# Fitting a nanobody to a loop and helix on a DUF2787 protein

This site on a gammaproteobacterial DUF2787 domain-containing protein posed a mixed chemical problem. A glycine-containing loop offered backbone groups flanked by charges, while a neighboring helix combined hydrophobic side chains with arginines. A nanobody had to cover the greasy surface without leaving buried polar groups unpaired. All structures and binding effects described here were predicted by computation, and none was measured.

Target sequence: MNRKMTIHQSGLRLSVSQAFLNILYDVLPPHPDIPSATLIHFRDPKYTAEQGGFHPVEIRLLSRPDGWHFDYLTDFSYVGGPWPELEKELDISWRHPYVWHYLMGDIDAEEGSALFELWQRNFIRYWKMKIYTVSVHQER

Starting nanobody: QLQLVESGGGLVQAGGSMRLSCAASGSISKYYMGWHRQAPGKQRELVAAIHGDDTAYDDSVKGRFTISRDNTKNTVYLQMNSLKVEDTAVYYCARINYSLLGLDYWGQGTQVTVSS

This is the structural model for those sequences.
Amino acid sequence: MNRKMTIHQSGLRLSVSQAFLNILYDVLPPHPDIPSATLIHFRDPKYTAEQGGFHPVEIRLLSRPDGWHFDYLTDFSYVGGPWPELEKELDISWRHPYVWHYLMGDIDAEEGSALFELWQRNFIRYWKMKIYTVSVHQER
Amino acid sequence: QLQLVESGGGLVQAGGSMRLSCAASGSISKYYMGWHRQAPGKQRELVAAIHGDDTAYDDSVKGRFTISRDNTKNTVYLQMNSLKVEDTAVYYCARINYSLLGLDYWGQGTQVTVSS
């Protein structure tokens, strides 16, 4: 219980708030060093293409001996006609690296960090309002 | 396309009550609807949301504010009770369909001023 694993950035250096990290710490499993990666999904169960709602989020963290490392963070919206499907909206990859938005294309690091700060403020608020259902999946 | 007009704001004493209205230009029965506020020098923040019979509230207003709607009048309401000076803000009504970047168009809102 006295072992605390931290979340690290490599490849990108974005402004990541402690409040956002604390949410991730609350939902992550206690031991990152057995599986290769962990996927976290935050989902508004009432979100549909017709009715609207809060867009889902997927975060992938890599497991390393020194803790968790961001791999990617993506949110999604329904797009398309009579059979809409979830498509990426904001997509952040620490590995490649990039920040991308479907309306803006590739975004430079300074503007990307500013957008991610706004994104985090909204995410934290929706989390505190208990909008999301969370699922966590570990990959080998 | 969907136009939303807020009304009902004004000056009220602390401890008082006020009801805000949001008139829509068309049907809102299918949509997530919400109220936001922006206090001077602060960012706009979601205060309450409604979808069907389900509601959600920011902790700062829970137990004091009630969101509701009348689908026959295409109107969303925010009943505000036990008002505090820190509730002073411009209040905005919106259809909730957010990217987390919050880039939606906002109207002019309605000013609520709570005096001590």

Residues were numbered sequentially along each chain, without an antibody numbering scheme. Every substitution was in the nanobody, and each variant was compared with the working design, the best one up to that point.

## A56Y + L101I

In CDR2, A56 rested against target M129. In CDR3, L101 lay on target L115 and W119. With both replaced, the variant ranked better and became the working design.

Y56 hydrogen-bonded to target K46 and reached target I131, while I101 kept the leucine's partners and added target H101. Either the tyrosine's reach or the isoleucine's different branching could have helped.

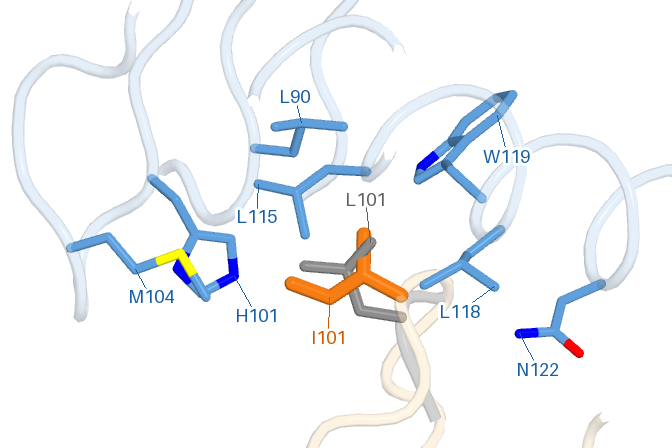
L101I is shown with the old side chain in gray, the new one in orange, and target residues including H101, L115 and W119 in blue. Dashes in these pictures mark polar contacts in a single prediction; the description keeps to bonds found in a majority of the models.

## G102L

G102 in CDR3 only grazed target N122. Leucine left predicted binding essentially unchanged and was not kept. It found no consistent partner on the target, so its extra hydrophobic surface probably went unused.

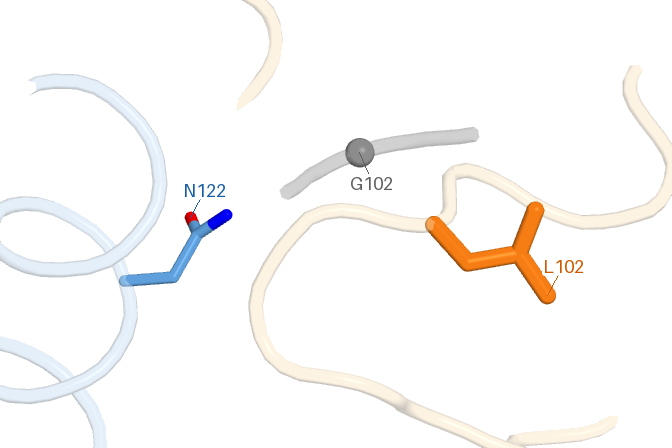
G102L is shown beside target N122.

## Y56A + I96P

Y56 contacted target K46 and I131, and I96 in CDR3 sat against target G53 and F54. This variant ranked far worse and was dropped.

It could not be placed reliably on the target. Proline restricts the backbone and lacks an amide hydrogen, so it may have disrupted the fit of CDR3, although this pair alone could not assign blame.

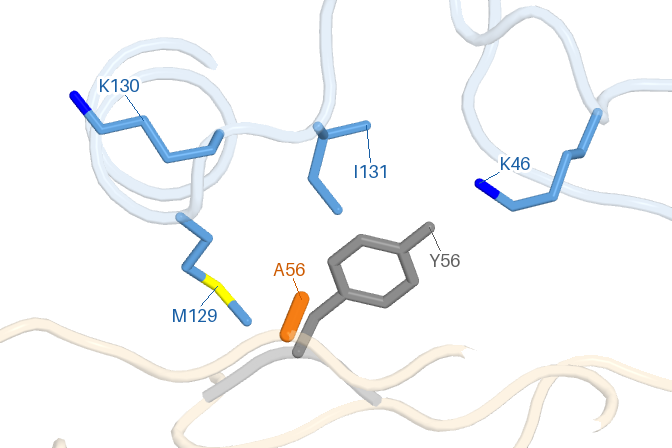
Y56A is shown near target K46, M129, K130 and I131.

## Y56A

Here Y56 alone reverted to alanine, removing the side chain that met target K46 and I131. The ranking hardly moved, and the working design kept its tyrosine.

A56 just brushed target M129 and I131. Elsewhere, binder D54 settled against target K46, while binder Y32 lost its hydrogen bond to target D44 and binder Y98 left target F54. Since the tyrosine was dispensable, L101I probably supplied most of the earlier gain, and I96P most of the preceding loss.

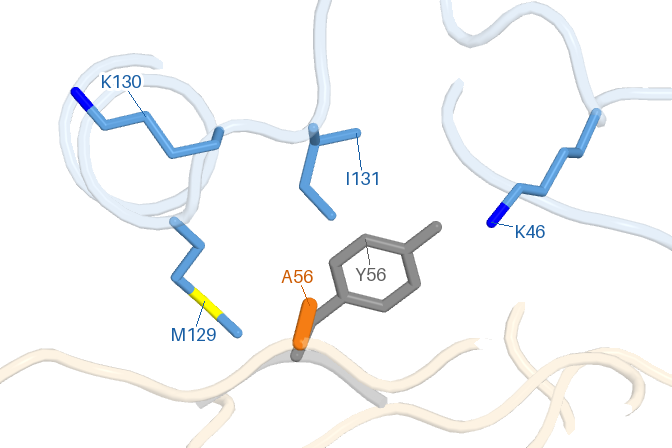
Y56A appears with target K46, M129 and I131 around it.

## D58L

D58 in CDR2 formed a salt bridge with R125 on the target helix. Predicted binding was weaker with leucine, so aspartate stayed. No dependable bound arrangement emerged, but the likely cost was leaving the arginine facing a side chain unable to balance its charge.

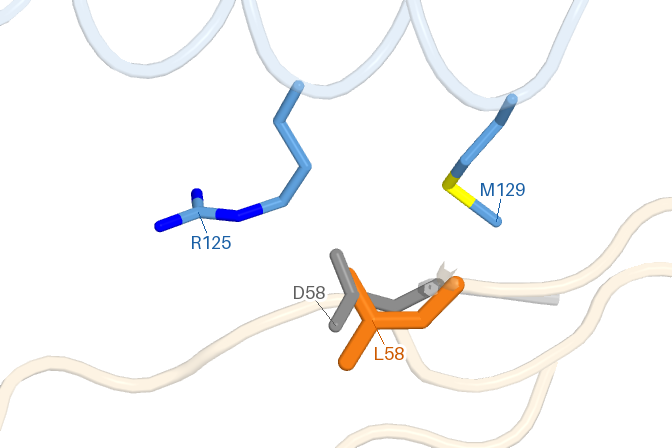
D58L is shown next to target R125 and M129.

## I96V

I96, lying against target G53 and F54, was shortened by one carbon. The variant ranked about the same and was not adopted.

V96 covered the same residues and made a main-chain hydrogen bond with target G53, as isoleucine had in the starting design. Either beta-branched hydrophobic residue apparently suited this spot.

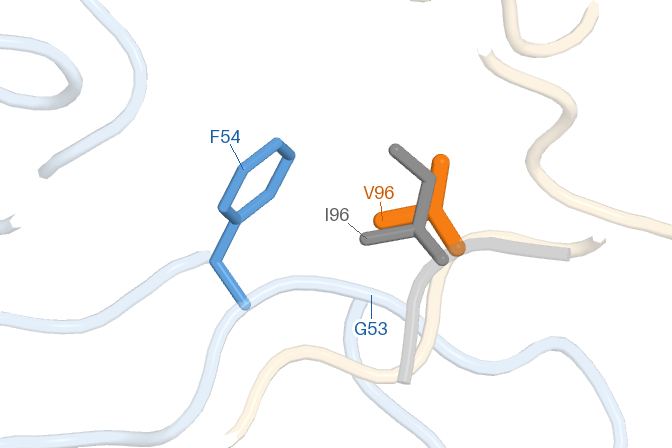
I96V is shown against target G53 and F54.

## K30L

K30 in CDR1 paired its charge with target E50. Swapping it for leucine made no clear difference to predicted binding, and lysine remained.

L30 only skimmed target E50 and Q51, and binder Y98 lost contact with target F54. The salt bridge seemed to contribute little, as is common when water competes for an ion pair.

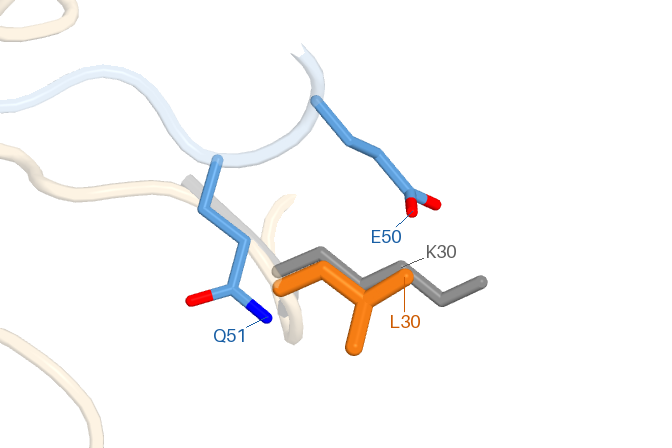
K30L is shown near target E50 and Q51.

## A49Y + Y57L

Both CDR2 residues made only glancing contact, A49 with target F54 and Y57 with target M129. Predicted binding became far weaker, and the pair was discarded.

There was no trustworthy complex to explain why. Tyrosine may have been too large for the alanine's space, or removing Y57 may have unsettled the nanobody's own structure.

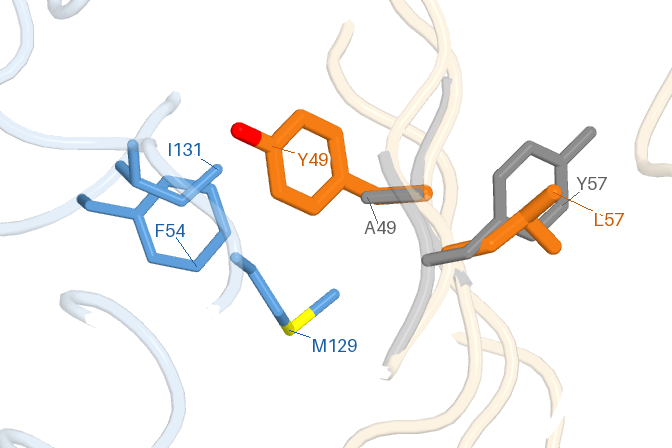
A49Y + Y57L is overlaid on the earlier design's pose, near target F54, M129 and I131.

## Y31L + L100V

Y31 in CDR1 leaned on target Q51. L100 in CDR3 touched target D75, W119, N122, F123 and Y126, and its backbone hydrogen-bonded to that asparagine. The variant ranked better, and both substitutions were carried forward.

L31 still met target Q51, while V100 retained only target W119. Binder R95 gained a hydrogen bond to the backbone of target A49, but binder K30 lost its salt bridge and binder I101 left target W119. These contacts did not readily explain the gain. Smaller side chains may have let the loops seat more comfortably, but neither substitution was tested alone.

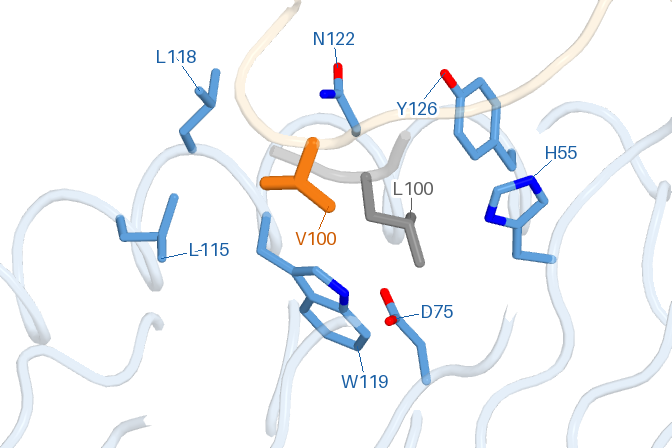
L100V is shown among target residues including D75, W119, N122 and Y126.

## Y32K + Y56D

Y32 in CDR1 lay across target D44, K46, G52, G53 and F54, hydrogen-bonding to the aspartate and pairing its backbone with that of target Q51. Y56 touched target I131. The double substitution ranked far worse and was set aside.

Its position on the target was uncertain. Because alanine had been tolerated at binder position 56, losing the Y32 ring was the likelier cause, though the new aspartate could also have hurt.

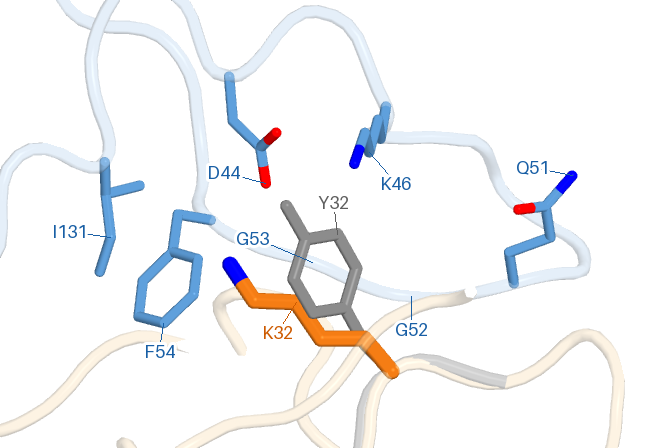
Y32K is overlaid on the earlier design's pose, with target residues including D44, K46 and F54.

## Y32Q

This time Y32, with its broad hold on the target loop, was replaced alone. Predicted binding was weaker, so tyrosine was retained.

Q32 preserved the main-chain bond with target Q51 and touched target G53, but lost the other contacts, including the hydrogen bond to target D44. A flexible polar chain apparently could not stand in for a flat ring that both covered the glycines and positioned a hydroxyl.

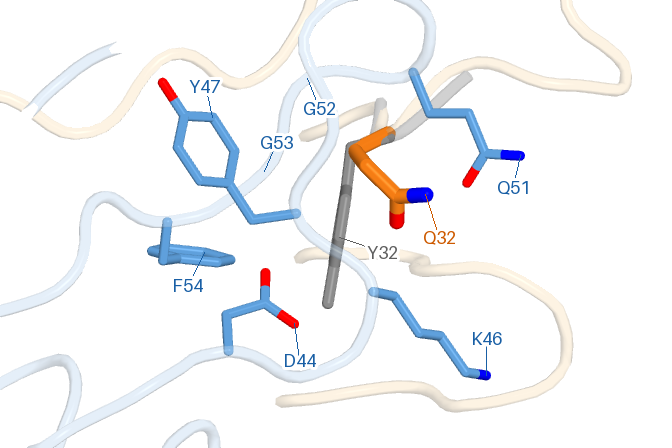
Y32Q is shown beside target D44, K46, Q51, G53 and F54.

## Y98S

Y98 in CDR3 contacted target F54 and used its backbone to hydrogen-bond with target H55. With serine, predicted binding was far stronger, and this became the working design.

S98 nestled against target F54 and Y126 and hydrogen-bonded to the backbone of target H55. Other binder residues gained contacts too: Q43 with target L118, D58 with target R125, and R95 with target G52. That spread suggested the bulky ring had hindered a close fit, whereas serine could bring a hydroxyl right up to the target backbone.

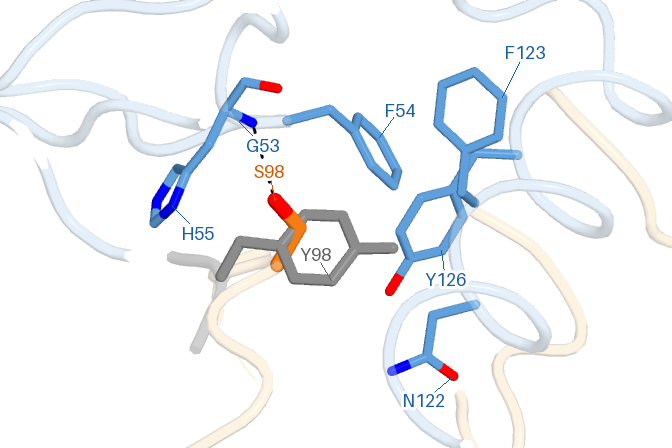
Y98S is shown with target residues including F54, H55 and Y126.

## Y32R + I96W

Y32 and I96 both touched target G53 and F54, and each made a main-chain hydrogen bond to that loop. Their replacement ranked far worse and was not kept.

The variant had no reliable binding geometry. Arginine may have fitted poorly near the positive target K46, and tryptophan may have crowded the isoleucine's space.

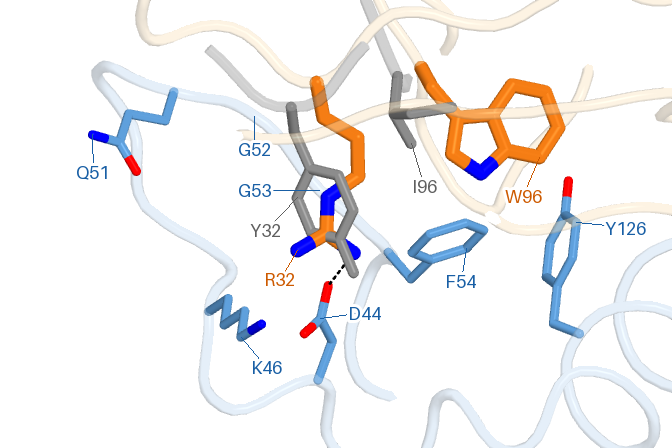
Y32R + I96W is shown near target D44, K46, G53 and F54.

## R95Q + N97W

In CDR3, R95 hydrogen-bonded to the backbone of target E50 and ran along target Q51 and G52, while N97 hydrogen-bonded to target H55. Predicted binding was far weaker after the swap, so both original residues stayed.

Q95 bonded to the backbone of target Q51 instead, and W97 rested on target G52 without the histidine bond. Packing of binder Q43 and D58 against the target helix also disappeared. The pair probably disturbed both the local polar network and the overall seating.

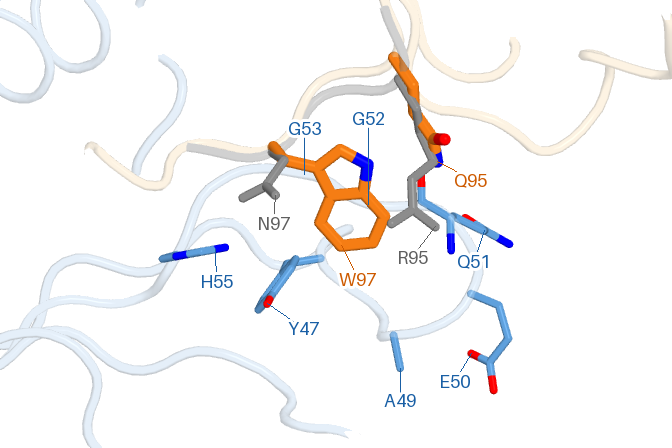
R95Q + N97W is shown along target E50, Q51, G52 and H55.

## I96A + N97M

I96 covered target G53 and F54, and N97 supplied the hydrogen bond to target H55. The variant ranked worse, leaving the working design as it was.

A96 kept the main-chain bond with target G53 but packed only against target F54. M97 made only faint contact with target G53, H55 and Y126. Reduced packing, the missing hydrogen bond, or both could have accounted for the decline.

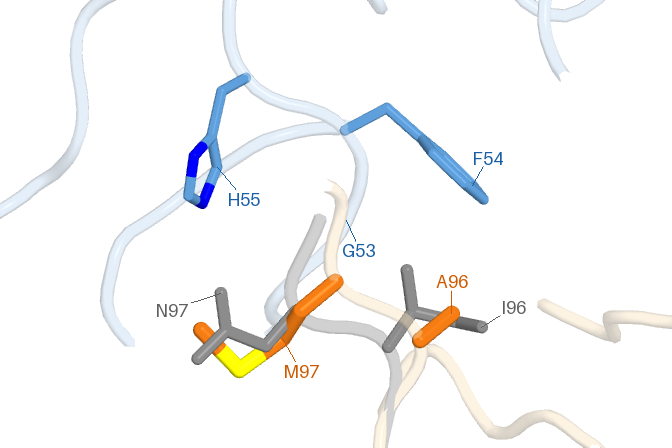
I96A + N97M is shown beside target G53, F54 and H55.

## H51N + D54I

In CDR2, H51 touched target K46 and hydrogen-bonded to target Q51, while D54 formed a salt bridge with target K46. The variant ranked roughly level with the working design and was not taken forward.

Both new residues lay against target K46, without those polar bonds. Binder Y56 lost its hydrogen bond to that lysine and gained contact with target K130. Either the bonds were worth little or the rearranged packing compensated.

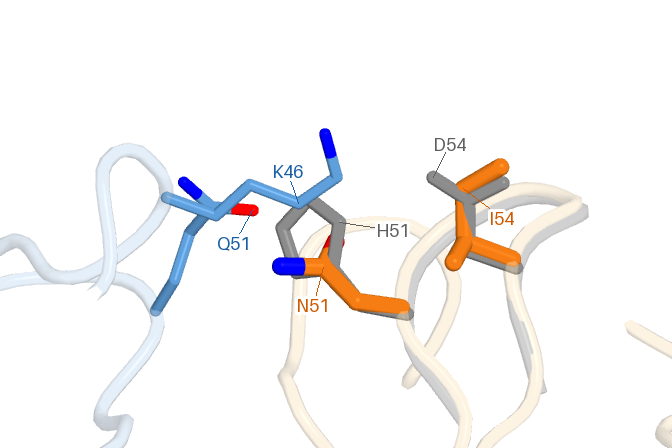
H51N + D54I is shown with target K46 and Q51.

## I96N + S98V

I96 sat on target G53 and F54, while S98 touched target F54 and Y126 and bonded to the backbone of target H55. Predicted binding weakened, and the pair was dropped.

Both new residues made main-chain bonds with target G53, but N96 lost the isoleucine's packing, and V98 kept the aromatic neighbors without the serine's hydrogen bond. Binder V100 gained a backbone bond to target N122, while binder Y56, R95 and V100 lost interactions with target K46, G52 and L115, respectively. The pair likely put a polar group where packing was useful and removed a well-placed hydroxyl.

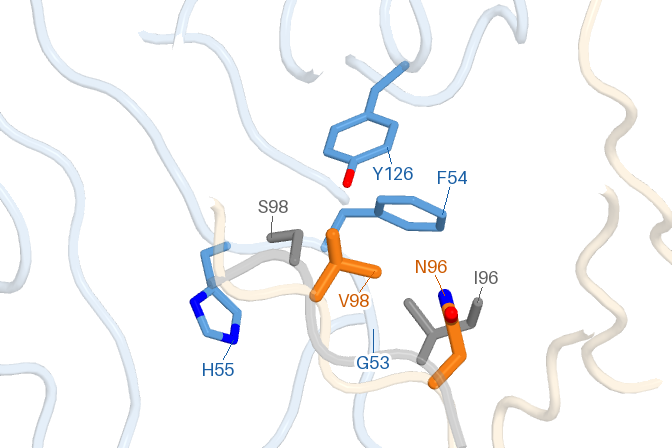
I96N + S98V is shown against target G53, F54, H55 and Y126.

## The resulting design

The best design carried Y31L + A56Y + Y98S + L100V + L101I. It ranked far better than the start, and its interface was predicted with confidence.

Final sequence: QLQLVESGGGLVQAGGSMRLSCAASGSISKLYMGWHRQAPGKQRELVAAIHGDDTYYDDSVKGRFTISRDNTKNTVYLQMNSLKVEDTAVYYCARINSSVIGLDYWGQGTQVTVSS

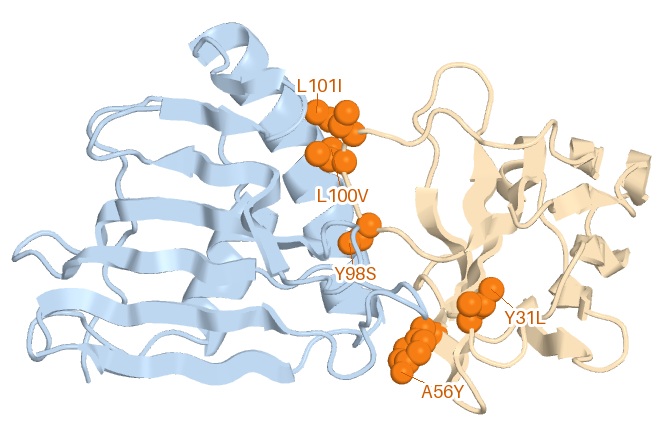
The final complex is shown with the target in pale blue, the binder in pale orange, and side chains that differ from the start as orange spheres.

## What this target wants from a binder

Along the target loop, the predictions favored tyrosine at binder position 32, isoleucine or valine at 96, and a small hydroxyl-bearing serine at 98. They also favored keeping the hydrogen-bonding binder residues R95 and N97, though these were changed only in pairs.

At the target helix, they favored compact, branched hydrophobic residues at binder positions 100 and 101, near target L115 and W119, and an acidic residue at 58 facing target R125. Binder E45 paired with the same arginine, and binder L46 covered target F54, Y126 and M129, but neither was varied.

Binder positions 30, 51, 54, 56 and 102 each tolerated a change. The predictions argued against losing the ring at 32 or the charge at 58, and against a bulky tyrosine at 98. Less directly, paired substitutions warned against proline, tryptophan, alanine or asparagine at 96, and against assuming that positions 49 and 57 were free to change because they made so little contact.